The starting design was a 71-residue minibinder with two helices, modelled against citrate lyase holo-[acyl-carrier protein] synthase from Eubacteriales. The target sequence used may represent a single domain of that protein.

Target sequence: MNSFMNSEKMKLLEEILKGKEERVELQKKLIYKYNKTLVSFSLNIPGLYKVKNKYLIIFNAGIEALIKEAKKQKLEILDIKENITKAGFDGFLVVNADAYTVKKMTIFIEENHSLGRLFDLDVFDNNFNQISRTKFGVGKRKCLICDNEANVCRRESNHLLEEVLNKINILINEYII

Starting design: QDEKFDDFLYFLEDKFDDFLKEYSKAKFKLIKNGGTEEELKQLNESYQKQFQKFLAEFLKYFSELEEEENQ

Here is the predicted structure of the unmutated complex.
Amino acid sequence: MNSFMNSEKMKLLEEILKGKEERVELQKKLIYKYNKTLVSFSLNIPGLYKVKNKYLIIFNAGIEALIKEAKKQKLEILDIKENITKAGFDGFLVVNADAYTVKKMTIFIEENHSLGRLFDLDVFDNNFNQISRTKFGVGKRKCLICDNEANVCRRESNHLLEEVLNKINILINEYII
Amino acid sequence: QDEKFDDFLYFLEDKFDDFLKEYSKAKFKLIKNGGTEEELKQLNESYQKQFQKFLAEFLKYFSELEEEENQ
Repeated sequence: MNSFMNSEKMKLLEEILKGKEERVELQKKLIYKYNKTLVSFSLNIPGLYKVKNKYLIIFNAGIEALIKEAKKQKLEILDIKENITKAGFDGFLVVNADAYTVKKMTIFIEENHSLGRLFDLDVFDNNFNQISRTKFGVGKRKCLICDNEANVCRRESNHLLEEVLNKINILINEYII
Repeated sequence: QDEKFDDFLYFLEDKFDDFLKEYSKAKFKLIKNGGTEEELKQLNESYQKQFQKFLAEFLKYFSELEEEENQ
């Protein structure tokens, strides 16, 4: 029964929530400035401790994948921004293409990259509407550990935090080999 | 015990993300459509109330977890 420990967790949670607010402010700012499609990239890392050097490896892999795939599809990138808060690493790509084309690209990356289940690639049109995976007839995002939907595993508490964090470490190690 | 906190954290983050998205879309639309300073003020005040409610509910849940651990 250590109230000091609970106070530190509460402070960190508040900082995480403020980091999420900052992410959304950057999304709005970039969409307003360019009036174009935005990719908002964050990492699917659970728990309170979302900023670690090993997670930067995942973040850099996702940024590289976005740039490579955009070039392959001849989609013009107008701006790239990065930000770090207690909510994690955030990337923002302004793309001069229609939001549905960009969403198809992000789904392809999430589905086919070895770290893709750790990528959370949100796509917004120029009116700040988020484009849903369901508009493309694809299933919902899968759990990191099993083939169930991520939302189902969350609701049913199918995996302990330690199990998820261990799986993340395994995926990072396999990626850098 | 720590498992209950981890599950609650996950749930709280998910609910907050949805709430923040709805507020941010409303604010973006209001600014883009030339909303008045009073309309922006009222939207922000509504958001601040809901944010404090989220924090208060989290504090209450956390206090109840500490009580269960002491039993």

The binder's first helix ran along the target from L160 and L161, past K20, to Y32 and the loop carrying F128. Its second helix lay against target residues N6, M10, L13, L17 and E21. All structures described here were predicted, and each outcome was computed from the modelled interface rather than measured.

Trial 1, N70->Q, left the prediction essentially unchanged. Near the end of the binder's second helix, neither asparagine nor the longer glutamine kept a lasting contact with the target, and the starting design was retained.

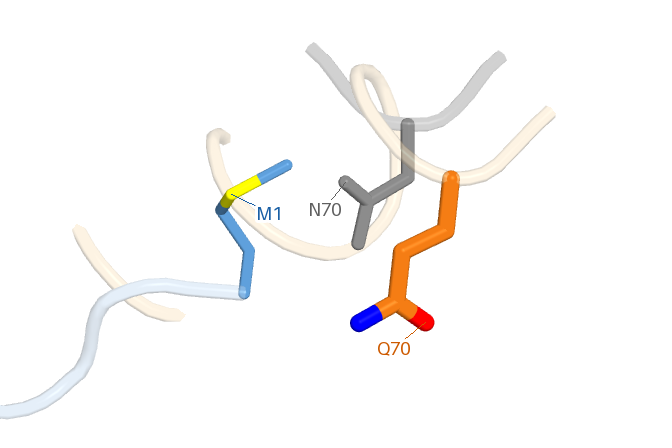
Binder replacement N70->Q and target M1, with the old side chain in gray, the new one in orange and the target in blue. Here and below, any dashes link polar atoms that lie close in one sampled model; the discussion ignores those that don't recur across predictions.

Trial 2 introduced D6->N and came out level with the starting design. Both side chains rested against target L161, as suits their similar shapes. A salt bridge between binder D2 and target K9 disappeared without evident cost. The replacement was not kept.

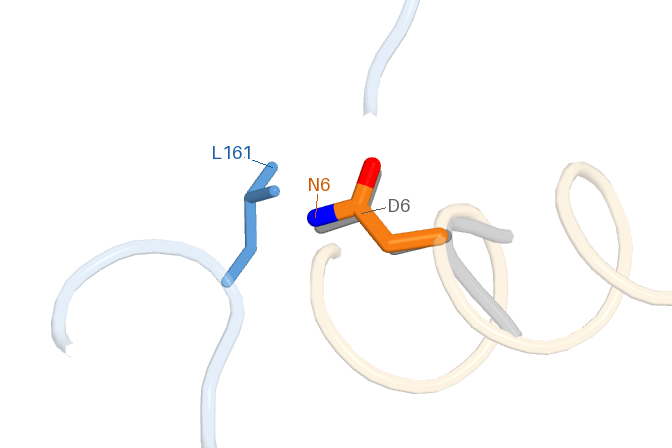
Binder replacement D6->N with target L161.

In trial 3, F28->M/E66->T, the modelled interface deteriorated. The ring of binder F28 had touched target K28, I31, Y32, N127 and F128, whereas methionine reached only K28 and F128. On the second helix, threonine preserved the hydrogen bond to target N6 but not the packing against it. Reduced surface coverage at either site could account for the result.

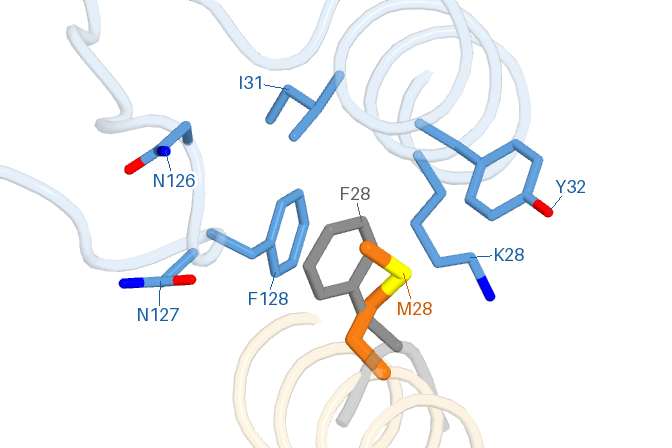
Binder replacement F28->M among target K28, I31, Y32, N126, N127 and F128.

Trial 4, E3->Q/L59->E, came out ahead in the prediction. Binder position 3 still lay against target L160, and position 59 against target M10, so the direct contacts offered no explanation. Elsewhere, binder L55, F58 and E66 gained contacts with target E14, K9 and S3, respectively, while others lapsed, including that of binder F16 with target E21. Both replacements were carried forward in the best design so far.

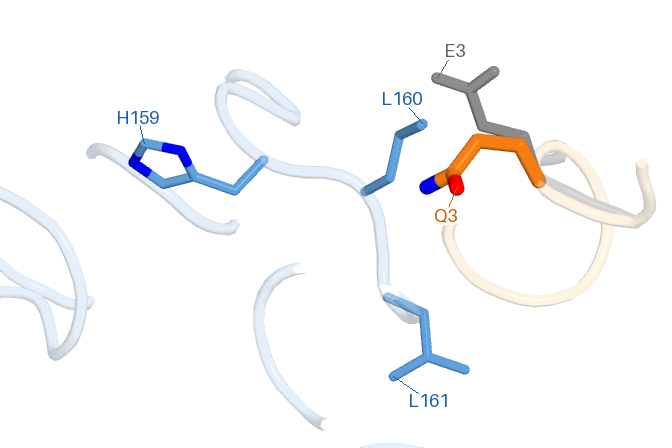
Binder replacement E3->Q with target H159, L160 and L161.

With E13->Q, trial 5 fell behind the best design so far. Binder E13, on the first helix, had formed salt bridges with target K20 and K50. Glutamine, similar in size but neutral, stayed against K20 and formed neither bridge. This suggested that the negative charge mattered beside these lysines, beyond simply filling the space.

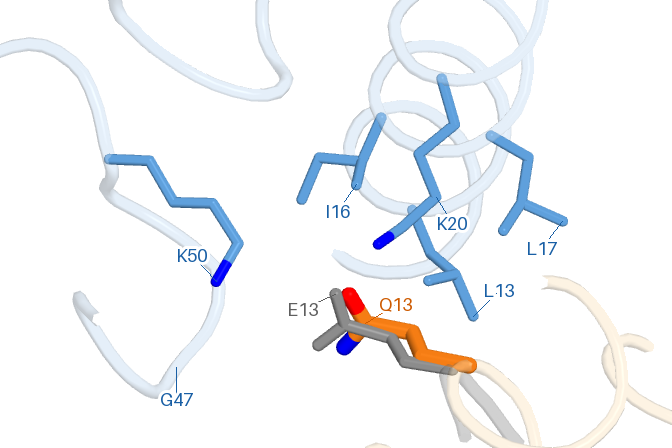
Binder replacement E13->Q with target K20, K50 and neighbouring residues.

Trial 6 combined S24->G/I31->V and made no appreciable difference. Binder S24 had rested on target F128, and binder I31 on target Y32; the smaller residues only grazed this surface. Close packing at these first-helix positions appeared dispensable, and the pair was not adopted.

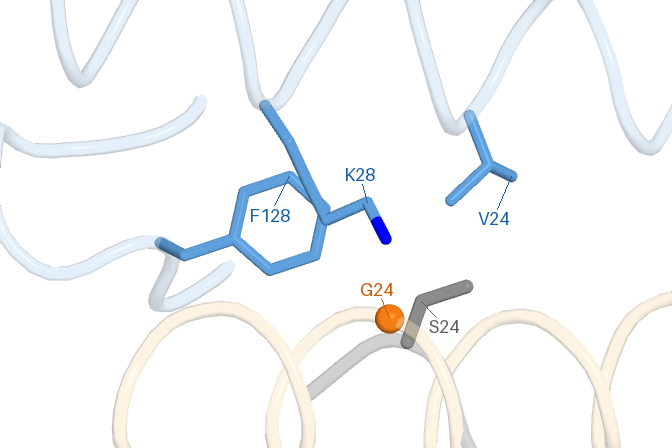
Binder replacement S24->G with target V24, K28 and F128.

In trial 7, E13->D/E69->W, the modelled interface deteriorated sharply. Aspartate kept the salt bridge to target K20 but lost the one to K50, probably because it is a methylene group shorter than glutamate. Tryptophan found no stable partner, whereas binder E69 had touched target M1 and hydrogen-bonded to its backbone. Binder L9, L12 and D17 also lost packing contacts. The effects of the two replacements could not be separated.

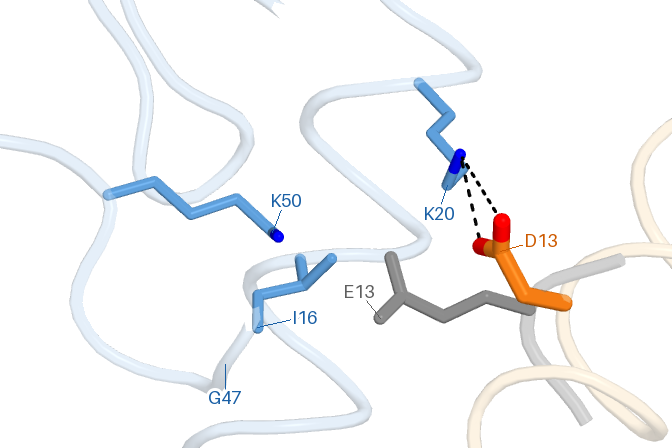
Binder replacement E13->D with target I16, K20, G47 and K50.

Trial 8, K32->V/E69->D, was on a par with the best design so far and was not kept. Valine exchanged the lysine's hydrogen bond to target N127 for nonpolar contact with target Y32, and aspartate lost hold of target M1. That this loss was tolerated pointed, indirectly, to position 13 as the likelier problem in trial 7.

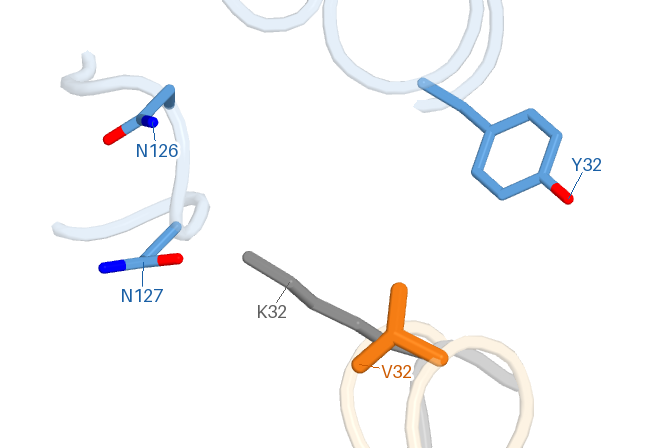
Binder replacement K32->V with target Y32, N126 and N127.

Trial 9 made the single replacement F62->L, and the modelled interface improved. On the second helix, phenylalanine had contacted target N6 and K9, while leucine contacted N6 and M10. The smaller, branched side chain may have fitted more comfortably against the nonpolar methionine. L62 joined Q3 and E59 in the best design so far.

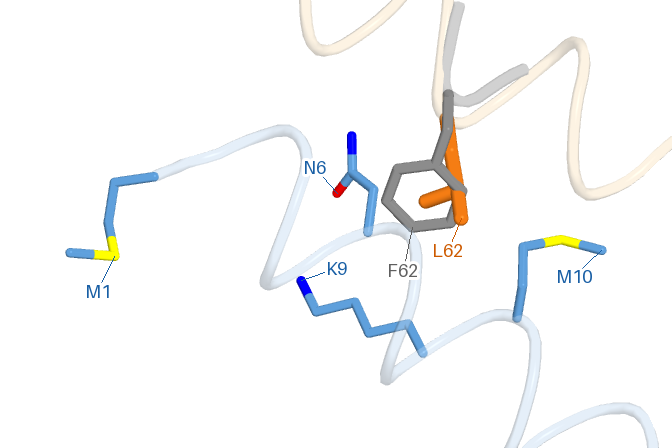
Binder replacement F62->L with target M1, N6, K9 and M10.

Trial 10, D6->M/E69->D, came out behind in the prediction. By this stage binder D6 made a salt bridge and a backbone hydrogen bond with target R154. Methionine gave these up, although it kept target L161 and reached P46. Binder position 69 had no persistent contact before or after, so the loss of polar pairing with the arginine was the more plausible cause.

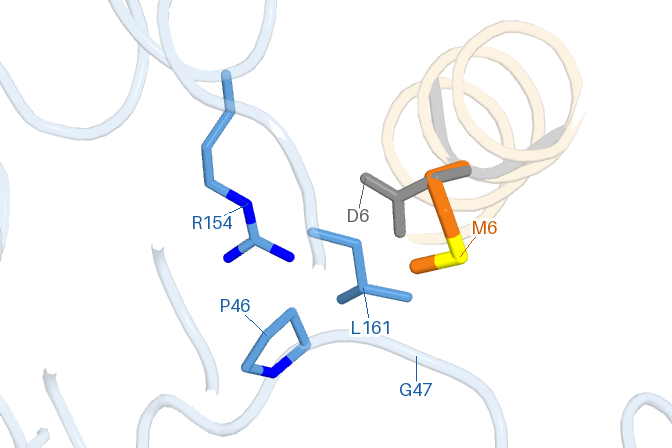
Binder replacement D6->M with target P46, G47, R154 and L161.

The pair F16->L/E69->A put trial 11 far behind the best design so far. Binder F16 had spanned target L17 and K20, but leucine reached only L17, and binder F51, L55 and F58 each lost some packing. Position 69 again stayed clear of the target. The broad ring may have supported the seating of both helices, although its replacement was not tested alone.

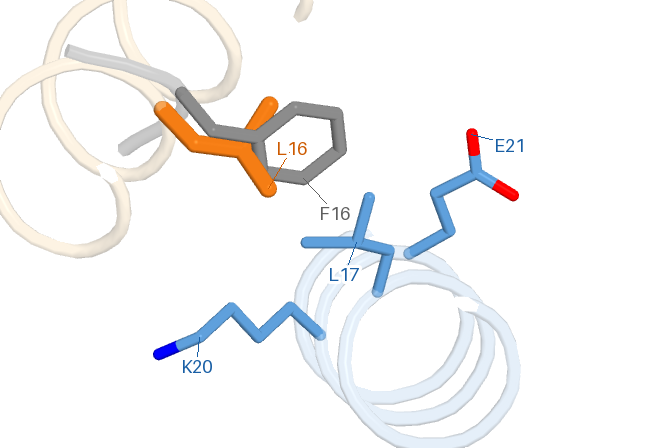
Binder replacement F16->L with target L17, K20 and E21.

Trial 12 introduced L55->F/F58->G into the second helix, and the modelled interface deteriorated greatly. Position 55 stayed against target E14. Binder F58, however, had covered target K9, M10 and L13, and glycine merely brushed M10. The salt bridge from binder E13 to target K20 was also lost. Removing the ring probably left a hollow, and glycine tends to destabilize helices, but the added bulk at position 55 may have contributed.

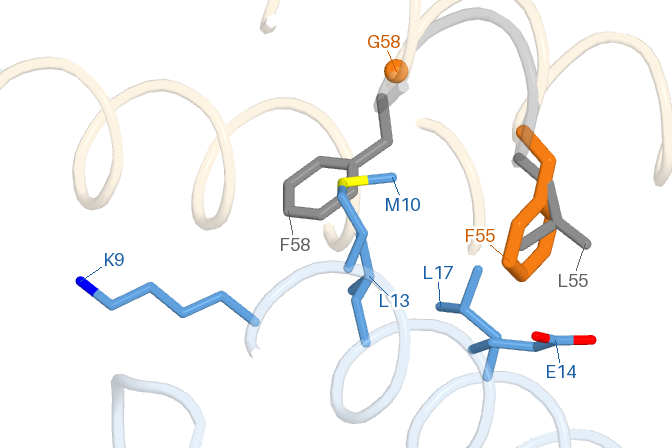
Binder replacements L55->F/F58->G with target K9, M10, L13, E14 and L17.

Trial 13, L55->M/E59->Q, produced no clear change. Methionine touched target L13 as well as E14, and glutamine remained against target M10. The wider contact brought no predicted advantage, the charge at position 59 seemed unimportant, and neither replacement was retained.

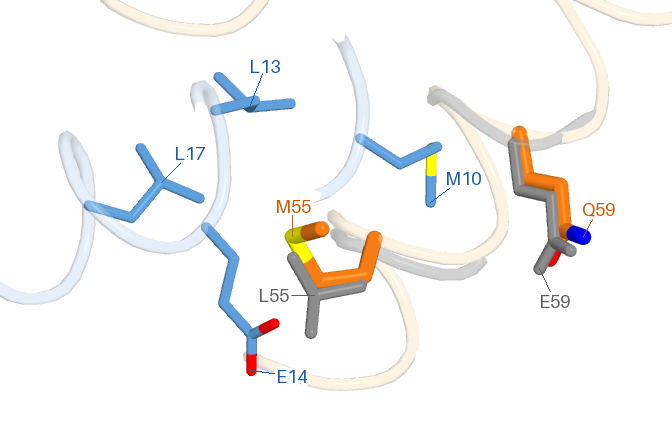
Binder replacements L55->M/E59->Q with target M10, L13, E14 and L17.

With F28->I/F51->I, trial 14 came out far behind in the prediction. Binder I28 kept target K28 and F128 but lost target I31 and N127, much as methionine had in trial 3. Binder F51 had lain against target L17 and E21, whereas isoleucine scarcely reached E21. The shorter, branched side chains apparently could not cover the same surface as the rings, though the share of each was unresolved.

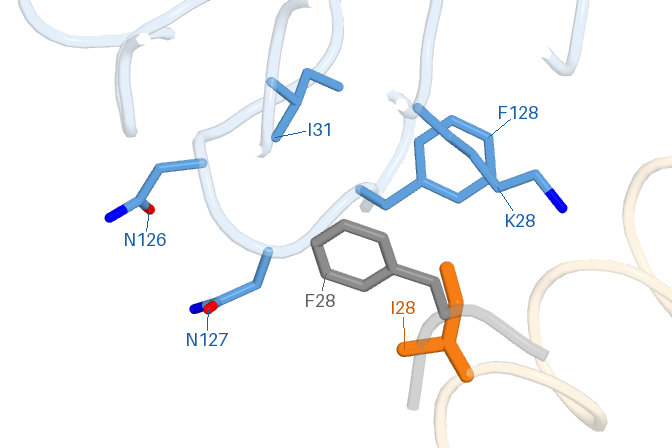
Binder replacement F28->I with target K28, I31, N126, N127 and F128.

In trial 15, L12->F/I31->V, the modelled interface improved. Binder L12 had touched target L13, and phenylalanine extended this nonpolar contact to L17. Valine settled against target Y32, where the binder's isoleucine had no longer held a steady contact, and binder F11 gained contact with target R155. Since I31->V had been part of a neutral pair in trial 6, the new ring was the likelier contributor, but no variant isolated it. Both replacements were carried forward.

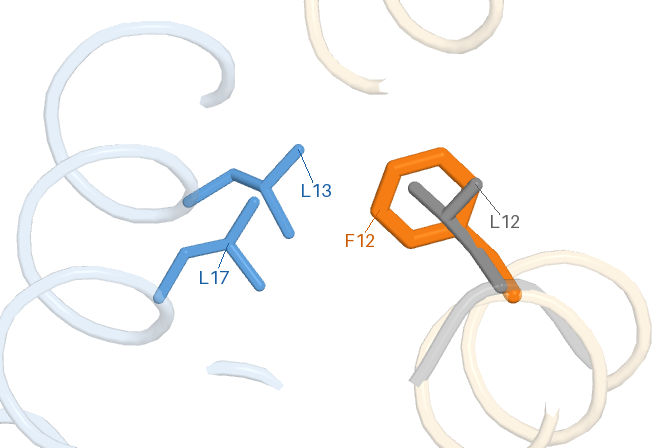
Binder replacement L12->F with target L13 and L17.

Trial 16, D7->E/F58->M, fell behind the best design so far. Glutamate kept the hydrogen bond to target S157 but lost the salt bridge to R154, and nearby binder D6, Y10 and F11 lost interactions with target R154, N151 and R155, respectively. Methionine retained target M10 and L13 and added L17. Either the disturbed polar network or the exchange of a rigid ring for a flexible chain could have been responsible.

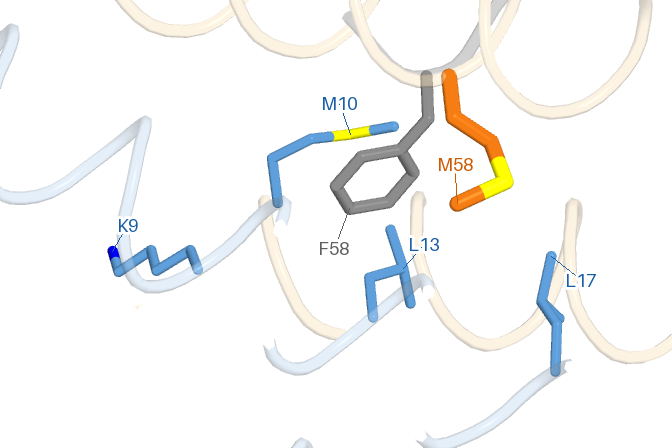
Binder replacement F58->M with target K9, M10, L13 and L17.

Trial 17 combined D7->K/S24->G and left the prediction about where it was. Lysine gave up the aspartate's bonds to target R154 and S157, but lay along target R155 and hydrogen-bonded to its backbone, which may have compensated. Glycine again only skimmed target V24, K28 and F128. The pair was not adopted.

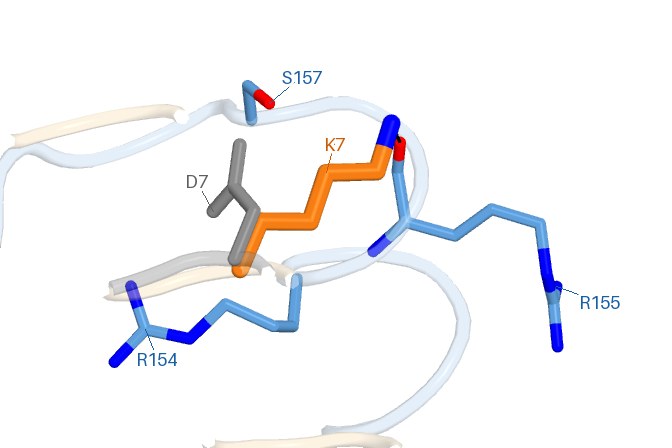
Binder replacement D7->K with target R154, R155 and S157.

Trial 18, K27->D/S63->N, came out level with the best design so far and was not kept. Binder K27 had placed a positive charge near target K28, and aspartate turned this into a salt bridge. Asparagine made glancing contact with target N6, where serine had no stable partner. The new charge pair brought no evident gain, perhaps because water screens salt bridges at a protein surface.

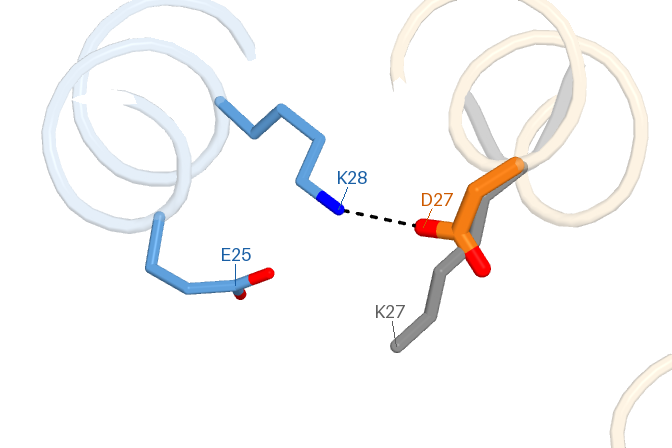
Binder replacement K27->D with target E25 and K28.

The best design overall was that of trial 15, carrying E3->Q/L12->F/I31->V/L59->E/F62->L. It came out far ahead of the starting design in the prediction, and its interface was modelled with confidence.

Final design: QDQKFDDFLYFFEDKFDDFLKEYSKAKFKLVKNGGTEEELKQLNESYQKQFQKFLAEFEKYLSELEEEENQ

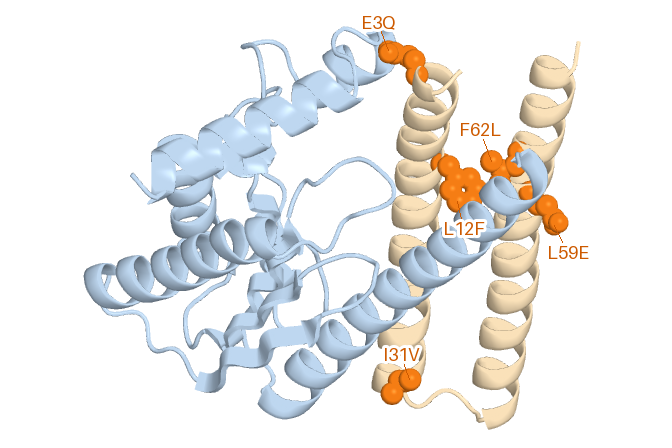
The final complex, with the target in pale blue, the binder in pale orange and side chains that differ from the starting design as orange spheres.

Taken together, the predictions favored broad nonpolar coverage of the target helix bearing M10, L13 and L17, supplied by phenylalanines at binder positions 12, 16, 51 and 58. Binder F28 similarly covered the patch around target K28, I31 and F128. Every trial that removed the ring at position 16, 28, 51 or 58 came out behind, although each involved a second replacement. Larger was not always better: beside target N6 and M10, position 62 preferred leucine to phenylalanine.

Among polar contacts, the predictions favored glutamate at binder position 13, with the charge and reach to pair with both target K20 and K50. Near target R154 they favored a small polar residue at position 6, while position 7 accommodated aspartate or lysine. Positions 24, 27, 32, 63 and 70 tolerated the replacements tried without benefit. The changes to avoid, on this computed evidence, were neutralizing or shortening E13, placing methionine at position 6, and trading the rings at positions 16, 28, 51 and 58 for smaller or more flexible side chains.